User: Which surface of the target does this minibinder cover?

The target is bacterioferritin, a Dps family protein from Rhodoferax antarcticus: MTSRSAHIQFTTAIERVPTIPGMSHWPMDGSASQHEVLGTLNDAMANAIVCLLRYRSHHFLARSARSYAAAWDFLDHSNNQQGHADLIAEQIVLLGGQPDFTPDKLLQQCRAEHTNDPTVTDMLSENLIAAHLLVDDYRQFIVFLRDAYPTTRRMLESILEVEQAHVVELAQLLQVESACAWPLRRGHESH

The starting binder has 64 residues: MSEEELKRKEERLARDIEILRAIASSPTYRDSPVAEELEQLIRIFEQLRERARQAREEARRERR

Here is the predicted structure of the unmutated complex.
């Protein structure tokens, strides 16, 4: 990590992009290791499960805060993440690997810093960062695969399309919420 | 919100802005159909950080 706090392990792909061997060498030798592809698929699957749990938690917190538009959007995307994890797991098995659902793998994908008692604005902000990181990670992975794994590539492209739409939805919600993002200053009555 | 809570919020936003700028610099991201949304998000976060800074400064004055 280049001086920033660890957040989501899949998000360390930003620091991995300039150092991911397959991205640098893929077109020249055309032989991304199947071990590398399976490892990256397992990272993506674990990240989807972590995102599922984060969105599910945020769904209930947003309902408690009576922010129903955000709450239902979070639930919908929690369900989408479950579907994405299943799609990725199927590709892992198809390629002869084993999906890794162990708690240790999931913890590697978790953010190290978590806001206690987040506002809806905090939740939207966290989810938007994660969504943009995920878009970048999937775009990098798709480039890494090139034409060597066409079924896997097609599956990742379908996930990417959903995640890009989700960015727009979350951004719209954040713009509405950010107009009231701050706690009121000392606007308490002096009476 | 306490001055310390506002300081932590400001610091989180600063780190988040750095993450977003790193994504914006990614060669694979610049052609993304949501690249403009990323730039807009950075602007929103900068506004939120400035609001947190101002609220913290105001809370500090109230205690002194």
């Amino acid at each position: 990590m280049t001086s920033r706090s660890a957040h989501i392990q899949f998000t360390t792909a930003i620091e991995r992009v300039p150092t991911i061997p397959g991205m640098s060498h893929w077109p020249m030798d055309g032989s991304a290791s199947q071990h590398e592809v399976l490892g990256t698929l397992n990272d993506a699957m674990a990240n989807a499960i972590v995102c599922l749990l984060r969105y599910r938690s945020h769904h209930f917190l947003a309902r408690s805060a009576r922010s129903y538009a955000a709450a239902w959007d979070f639930l919908d995307h929690s369900n989408n993440q479950q579907g994405h994890a299943d799609l990725i797991a199927e590709q892992i098995v198809l390629l002869g690997g084993q999906p890794d659902f162990t708690p240790d793998k999931l913890l590697q994908q978790c953010r190290a810093e978590h806001t206690n008692d987040p506002t809806v604005t905090d939740m939207l902000s966290e989810n938007l960062i994660a969504a943009h990181l995920l878009v970048d990670d999937y775009r990098q992975f798709i480039v890494f695969l090139r034409d060597a794994y066409p079924t896997t590539r097609r599956m990742l492209e379908s996930i990417l399309e959903v995640e890009q739409a989700h960015v727009v939805e979350l951004a719209q919600l954040l713009q509405v919420e950010s107009a009231c993002a701050w706690p009121l200053r000392r606007g308490h009555e002096s009476h | 919100m306490s001055e310390e809570e506002l300081k932590r919020k400001e610091e989180r936003l600063a780190r988040d802005i750095e993450i977003l700028r790193a994504i914006a610099s990614s060669p694979t991201y610049r052609d993304s159909p949501v690249a403009e949304e990323l730039e807009q998000l950075i602007r929103i976060f900068e506004q939120l950080r400035e609001r947190a800074r101002q609220a913290r400064e105001e809370a500090r004055r109230e205690r002194r």

Advisor: It covers a mostly helical face, with the target's L128, I129, H132 and L133 in the middle and the charged D122, D136 and R139 toward the edges. Every structure and binding outcome here comes from computational prediction, not measurement.

User: What does I19F do in the binder's first helix?

Advisor: The predicted effect is neutral, so the start remains the working design. Isoleucine rests against the target's R4 and L133, whereas the larger ring reaches T12, A13, I14 and I129. The binder shifts and its R15 loses a salt bridge, so gains and losses may cancel.

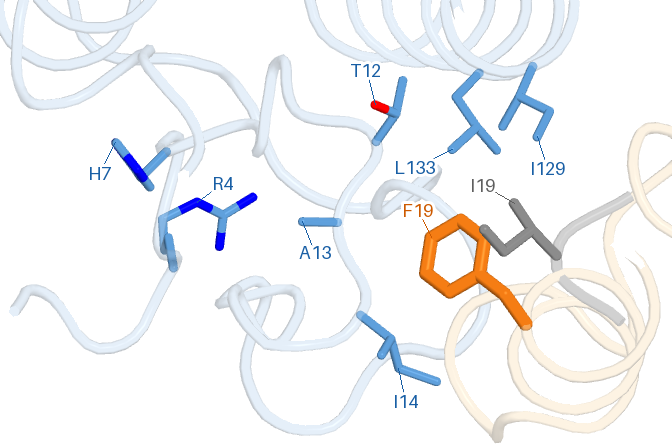
I19F near target residues A13, I14, I129 and L133, with the old side chain gray, the new one orange and the target's residues blue. Each close-up shows one of several predicted models, with close polar atoms joined by dashes; the text counts only contacts that most of the models share.

User: And R15K, one turn earlier?

Advisor: No real change is predicted, and it is not kept. Either positive side chain forms a salt bridge with the target's E113.

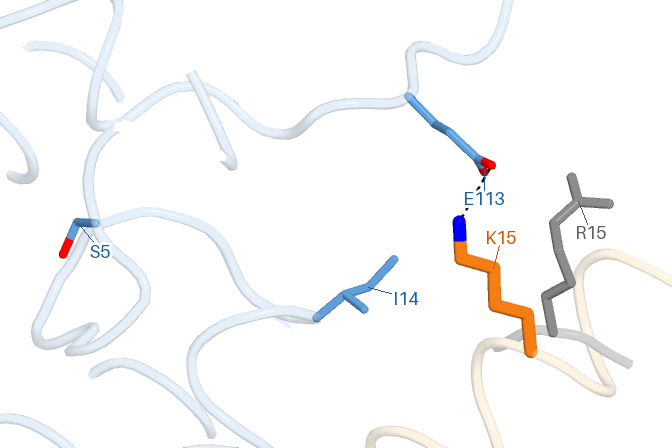
R15K beside the target's I14 and E113.

User: What about D16Q next door?

Advisor: Its predicted effect is positive, and it joins the working design. Both residues lie against the target's I129, where an uncharged amide plausibly suits the hydrophobic surface better than a carboxylate. The binder also resettles, bringing its I44 to the target's C180 and its F45 to L174.

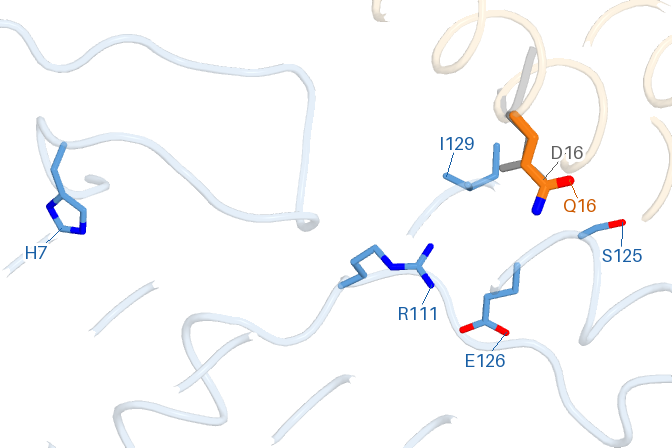
D16Q with the target's S125, E126 and I129.

User: How does L48R fare in the third helix?

Advisor: The predicted effect is strongly negative, so leucine stays. It nestles among the target's T121, L174 and C180, while the arginine variant cannot be placed reliably. A long, charged side chain probably fits this largely nonpolar spot poorly.

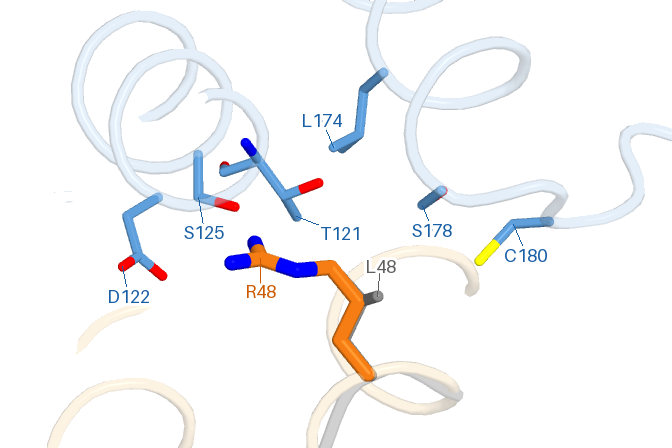
L48R laid onto the earlier pose, near the target's T121, L174 and C180.

User: The next step is P33V+R51Y, in a loop and the third helix.

Advisor: The pair has a large negative predicted effect and is dropped. Valine touches the target's Q164 as proline does, and tyrosine trades arginine's hydrogen bond to the target's S178 backbone for contact with W182. The binder moves, and losing proline's rigidity could matter, but neither substitution can be blamed individually.

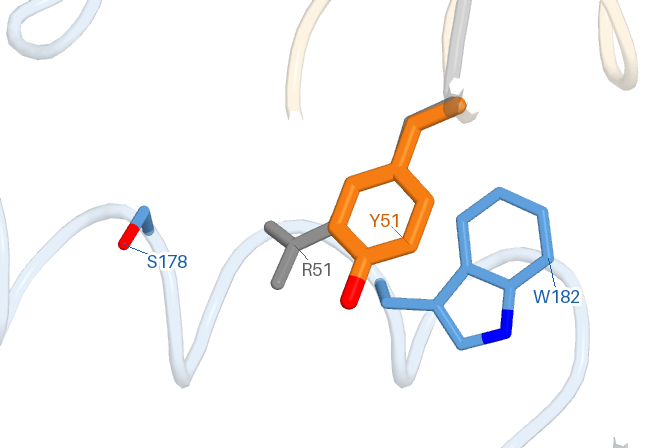
R51Y near the target's S178 and W182, with the old binder laid onto the new pose.

User: What happens with L41D, also in the third helix?

Advisor: Here the predicted effect is positive, and the working design takes it up. Aspartate retains leucine's contact with the target's L128 and adds a hydrogen bond to H132, a polar partner that may offset the cost of burying a charge. As the binder adjusts, its F45 also reaches the target's L128, though its Y29 loses contacts.

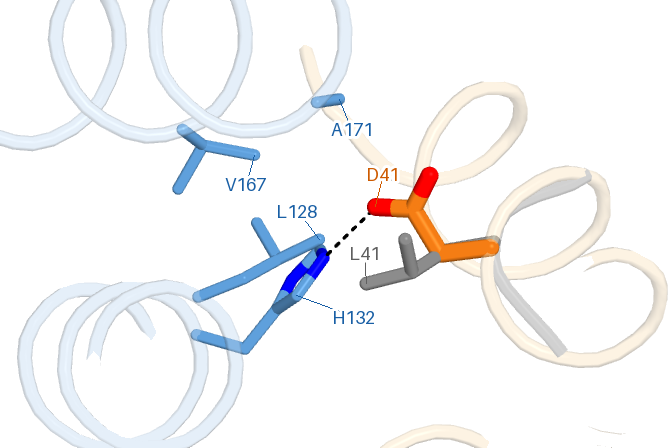
L41D near the target's L128 and H132, with the old binder laid onto the new pose.

User: And I44Q, one turn further on?

Advisor: It is neutral in the predictions, so isoleucine remains. Glutamine preserves the contact with the target's Q175 and adds L174, suggesting this position tolerates a polar side chain.

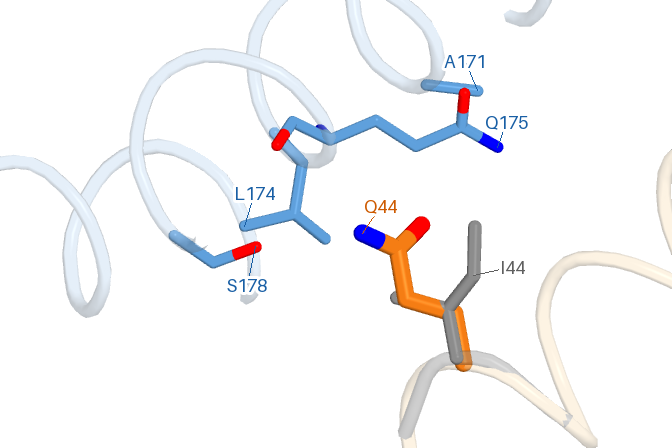
I44Q beside the target's L174 and Q175.

User: What about R53Q, later in that helix?

Advisor: The predicted effect is again neutral, and arginine stays. Neither residue touches the target consistently.

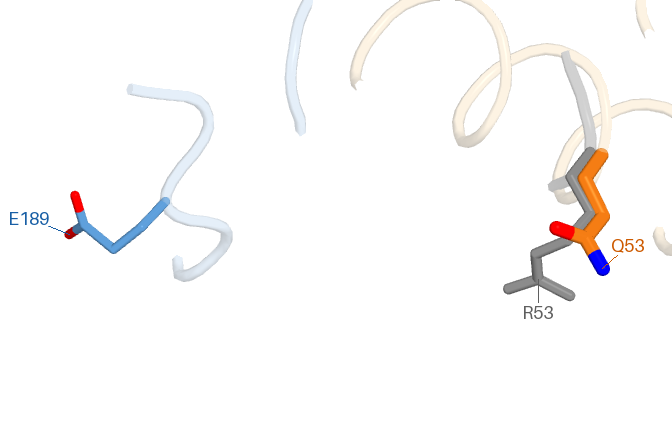
R53Q with the target's E189.

User: What comes of L20R+R51Y, in the first and third helices?

Advisor: A strongly negative effect is predicted, and both are discarded. The binder's L20 lies against the target's I129 and H132, and its R51 engages S178 and W182; the variant has no dependable placement. Putting a charge in the central patch is a plausible cause, but R51Y appears in both unfavorable pairs and could contribute.

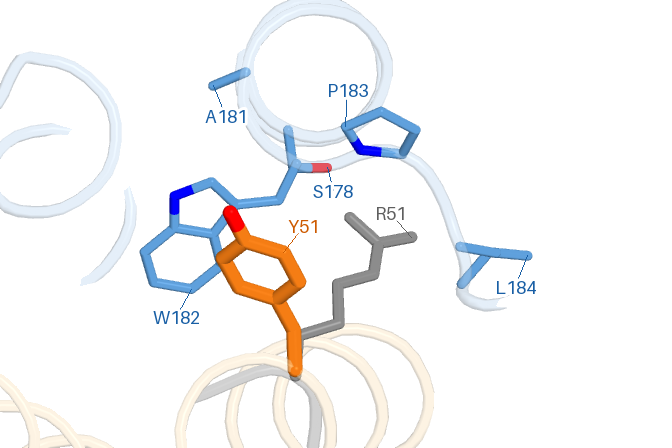
R51Y laid onto the earlier pose, near the target's S178 and W182.

User: What does F45L do in the middle of the third helix?

Advisor: Its predicted effect is neutral, and phenylalanine stays. The ring covers the target's S125, L128, I129 and L174, while leucine only grazes three of them. A new hydrogen bond from the binder's Q16 to the target's S125 may compensate.

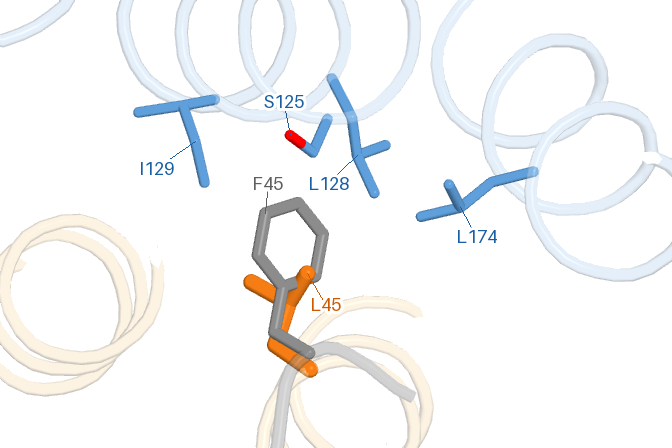
F45L among the target's S125, L128, I129 and L174.

User: And F45R at the same position?

Advisor: This one is strongly negative in the predictions and is not kept. Arginine leaves the ring's patch and merely brushes the target's L133. The binder moves, and its D41 loses the bond to the target's H132. Since leucine is tolerated, the position seems to need hydrophobic character more than a ring.

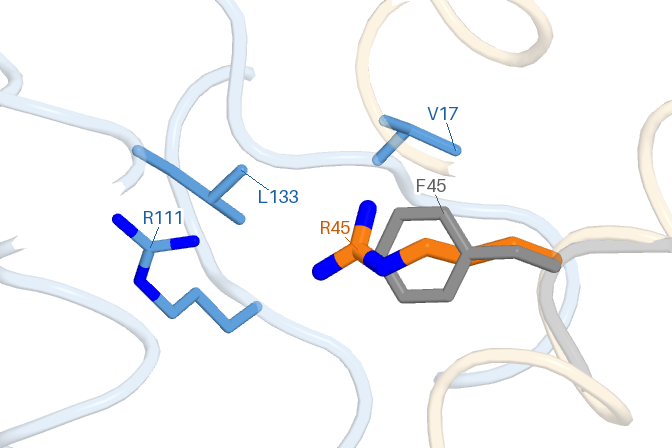
F45R with the target's V17, R111 and L133, the old binder laid onto the new pose.

User: How about A22I in the first helix?

Advisor: The predicted effect is negligible, so alanine remains. Isoleucine reaches the target's V17, which alanine does not touch steadily here, but that loop contact brings no evident benefit.

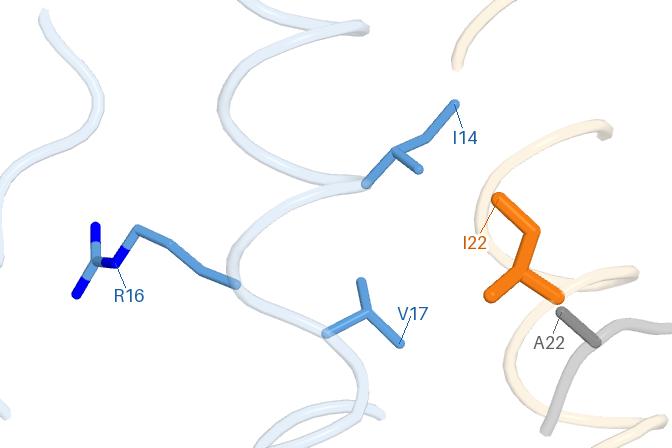
A22I near the target's I14, R16 and V17.

User: What about R12F+Y29P, in the first and second helices?

Advisor: Together they have a negative predicted effect and are set aside. Phenylalanine gives up arginine's salt bridge with the target's D122 and leans on E113. Proline makes a backbone hydrogen bond to the target's R139 where tyrosine has no steady contact, but the binder shifts, and its S26 and T28 lose bonds to the target's D136 and R139, respectively. Either substitution could be responsible.

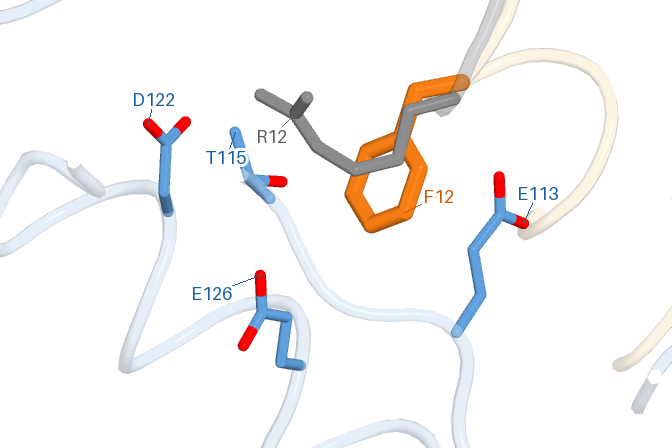
R12F near the target's E113, T115 and D122.

User: And Q40K in the third helix?

Advisor: That step is predicted to be neutral, leaving the working design unchanged. Glutamine only skims the target's Q175, and lysine finds no regular partner.

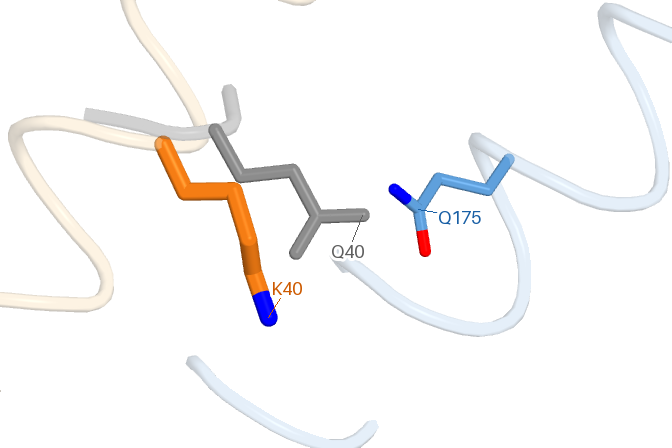
Q40K beside the target's Q175.

User: What follows from T28A+L38G, in the second and third helices?

Advisor: The predicted effect is positive, and both are carried forward. Alanine keeps threonine's backbone hydrogen bond to the target's R139 and its contact with Q140, and also nestles against R139. Glycine gives up most of leucine's contact with the target's H132, while the binder's Y29 regains the target's V135. Smaller side chains may let this region settle better, though the credit cannot be divided.

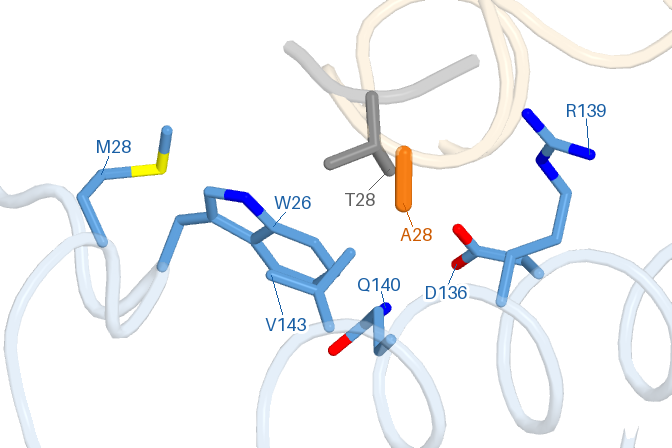
T28A near the target's D136, R139 and Q140.

User: What does V34N do in the loop before the third helix?

Advisor: It has a negative predicted effect, so valine stays. Valine touches the target's V135, Q164 and V167; asparagine hydrogen-bonds to Q164 but loses both valines. The binder's D31 also loses its backbone bond to the target's R139. The new bond apparently cannot replace the hydrophobic fit.

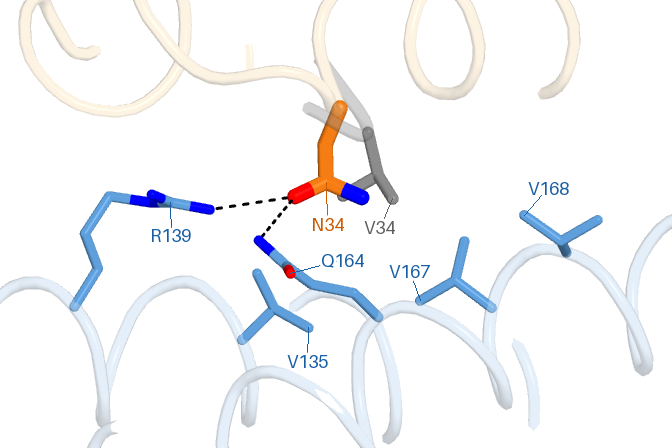
V34N among the target's V135, Q164 and V167.

User: And R51L in the third helix?

Advisor: The predicted effect is neutral, and arginine is retained. Leucine exchanges the hydrogen bond to the target's S178 backbone and the contact with C180 for contacts with W182 and R185. That bond therefore looks dispensable, and its loss alone is unlikely to explain the R51Y pairs.

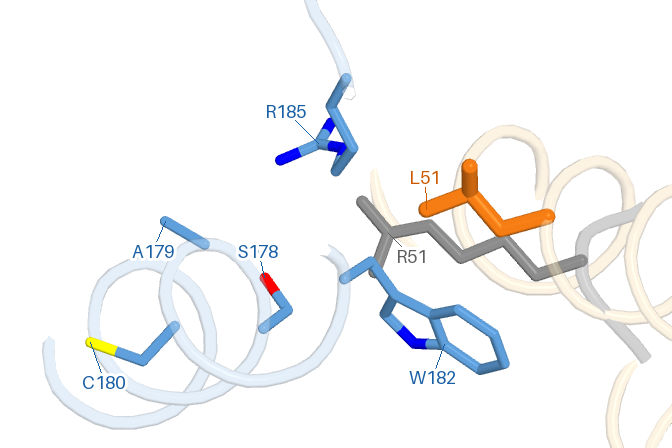
R51L near the target's S178, C180, W182 and R185.

User: Which design is best overall?

Advisor: The one with D16Q+T28A+L38G+L41D, which is predicted to be far better than the start and has a confidently modelled interface.

Its sequence is: MSEEELKRKEERLARQIEILRAIASSPAYRDSPVAEEGEQDIRIFEQLRERARQAREEARRERR

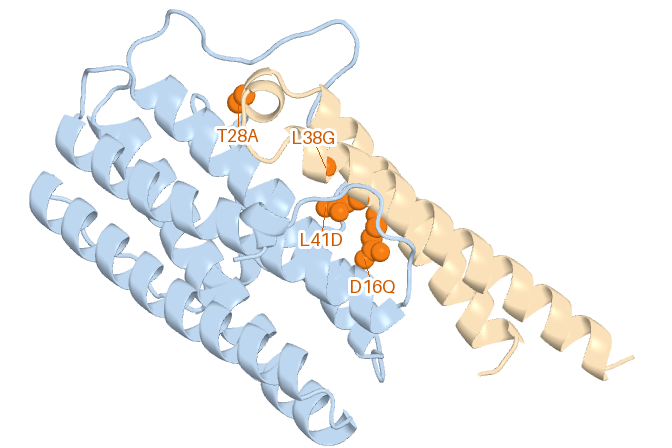
The final complex, with the target pale blue, the binder pale orange and side chains differing from the start as orange spheres.

User: So what does this target want from a binder?

Advisor: The predictions favor hydrophobic binder side chains at 45, against the target's L128, I129 and L174; at 48, against T121, L174 and C180; and at 34, against V135 and V167. The binder's I19, L20 and I23 complete the cover over the target's I129, H132 and L133.

Polar residues are favored in specific binder positions: glutamine over aspartate at 16, and aspartate at 41, bonding to the target's H132. Small residues at 28 and 38 are favored as a pair. At the edge, the best design retains positive charges at 9, 12 and 15 facing the target's D122 and E113, while binder positions 22, 40, 44 and 53 tolerate the changes tried.

The predictions argue against arginine at binder positions 45 and 48 and asparagine at 34. L20R, P33V, R51Y, R12F and Y29P also warrant caution, though each appears only within an unfavorable pair.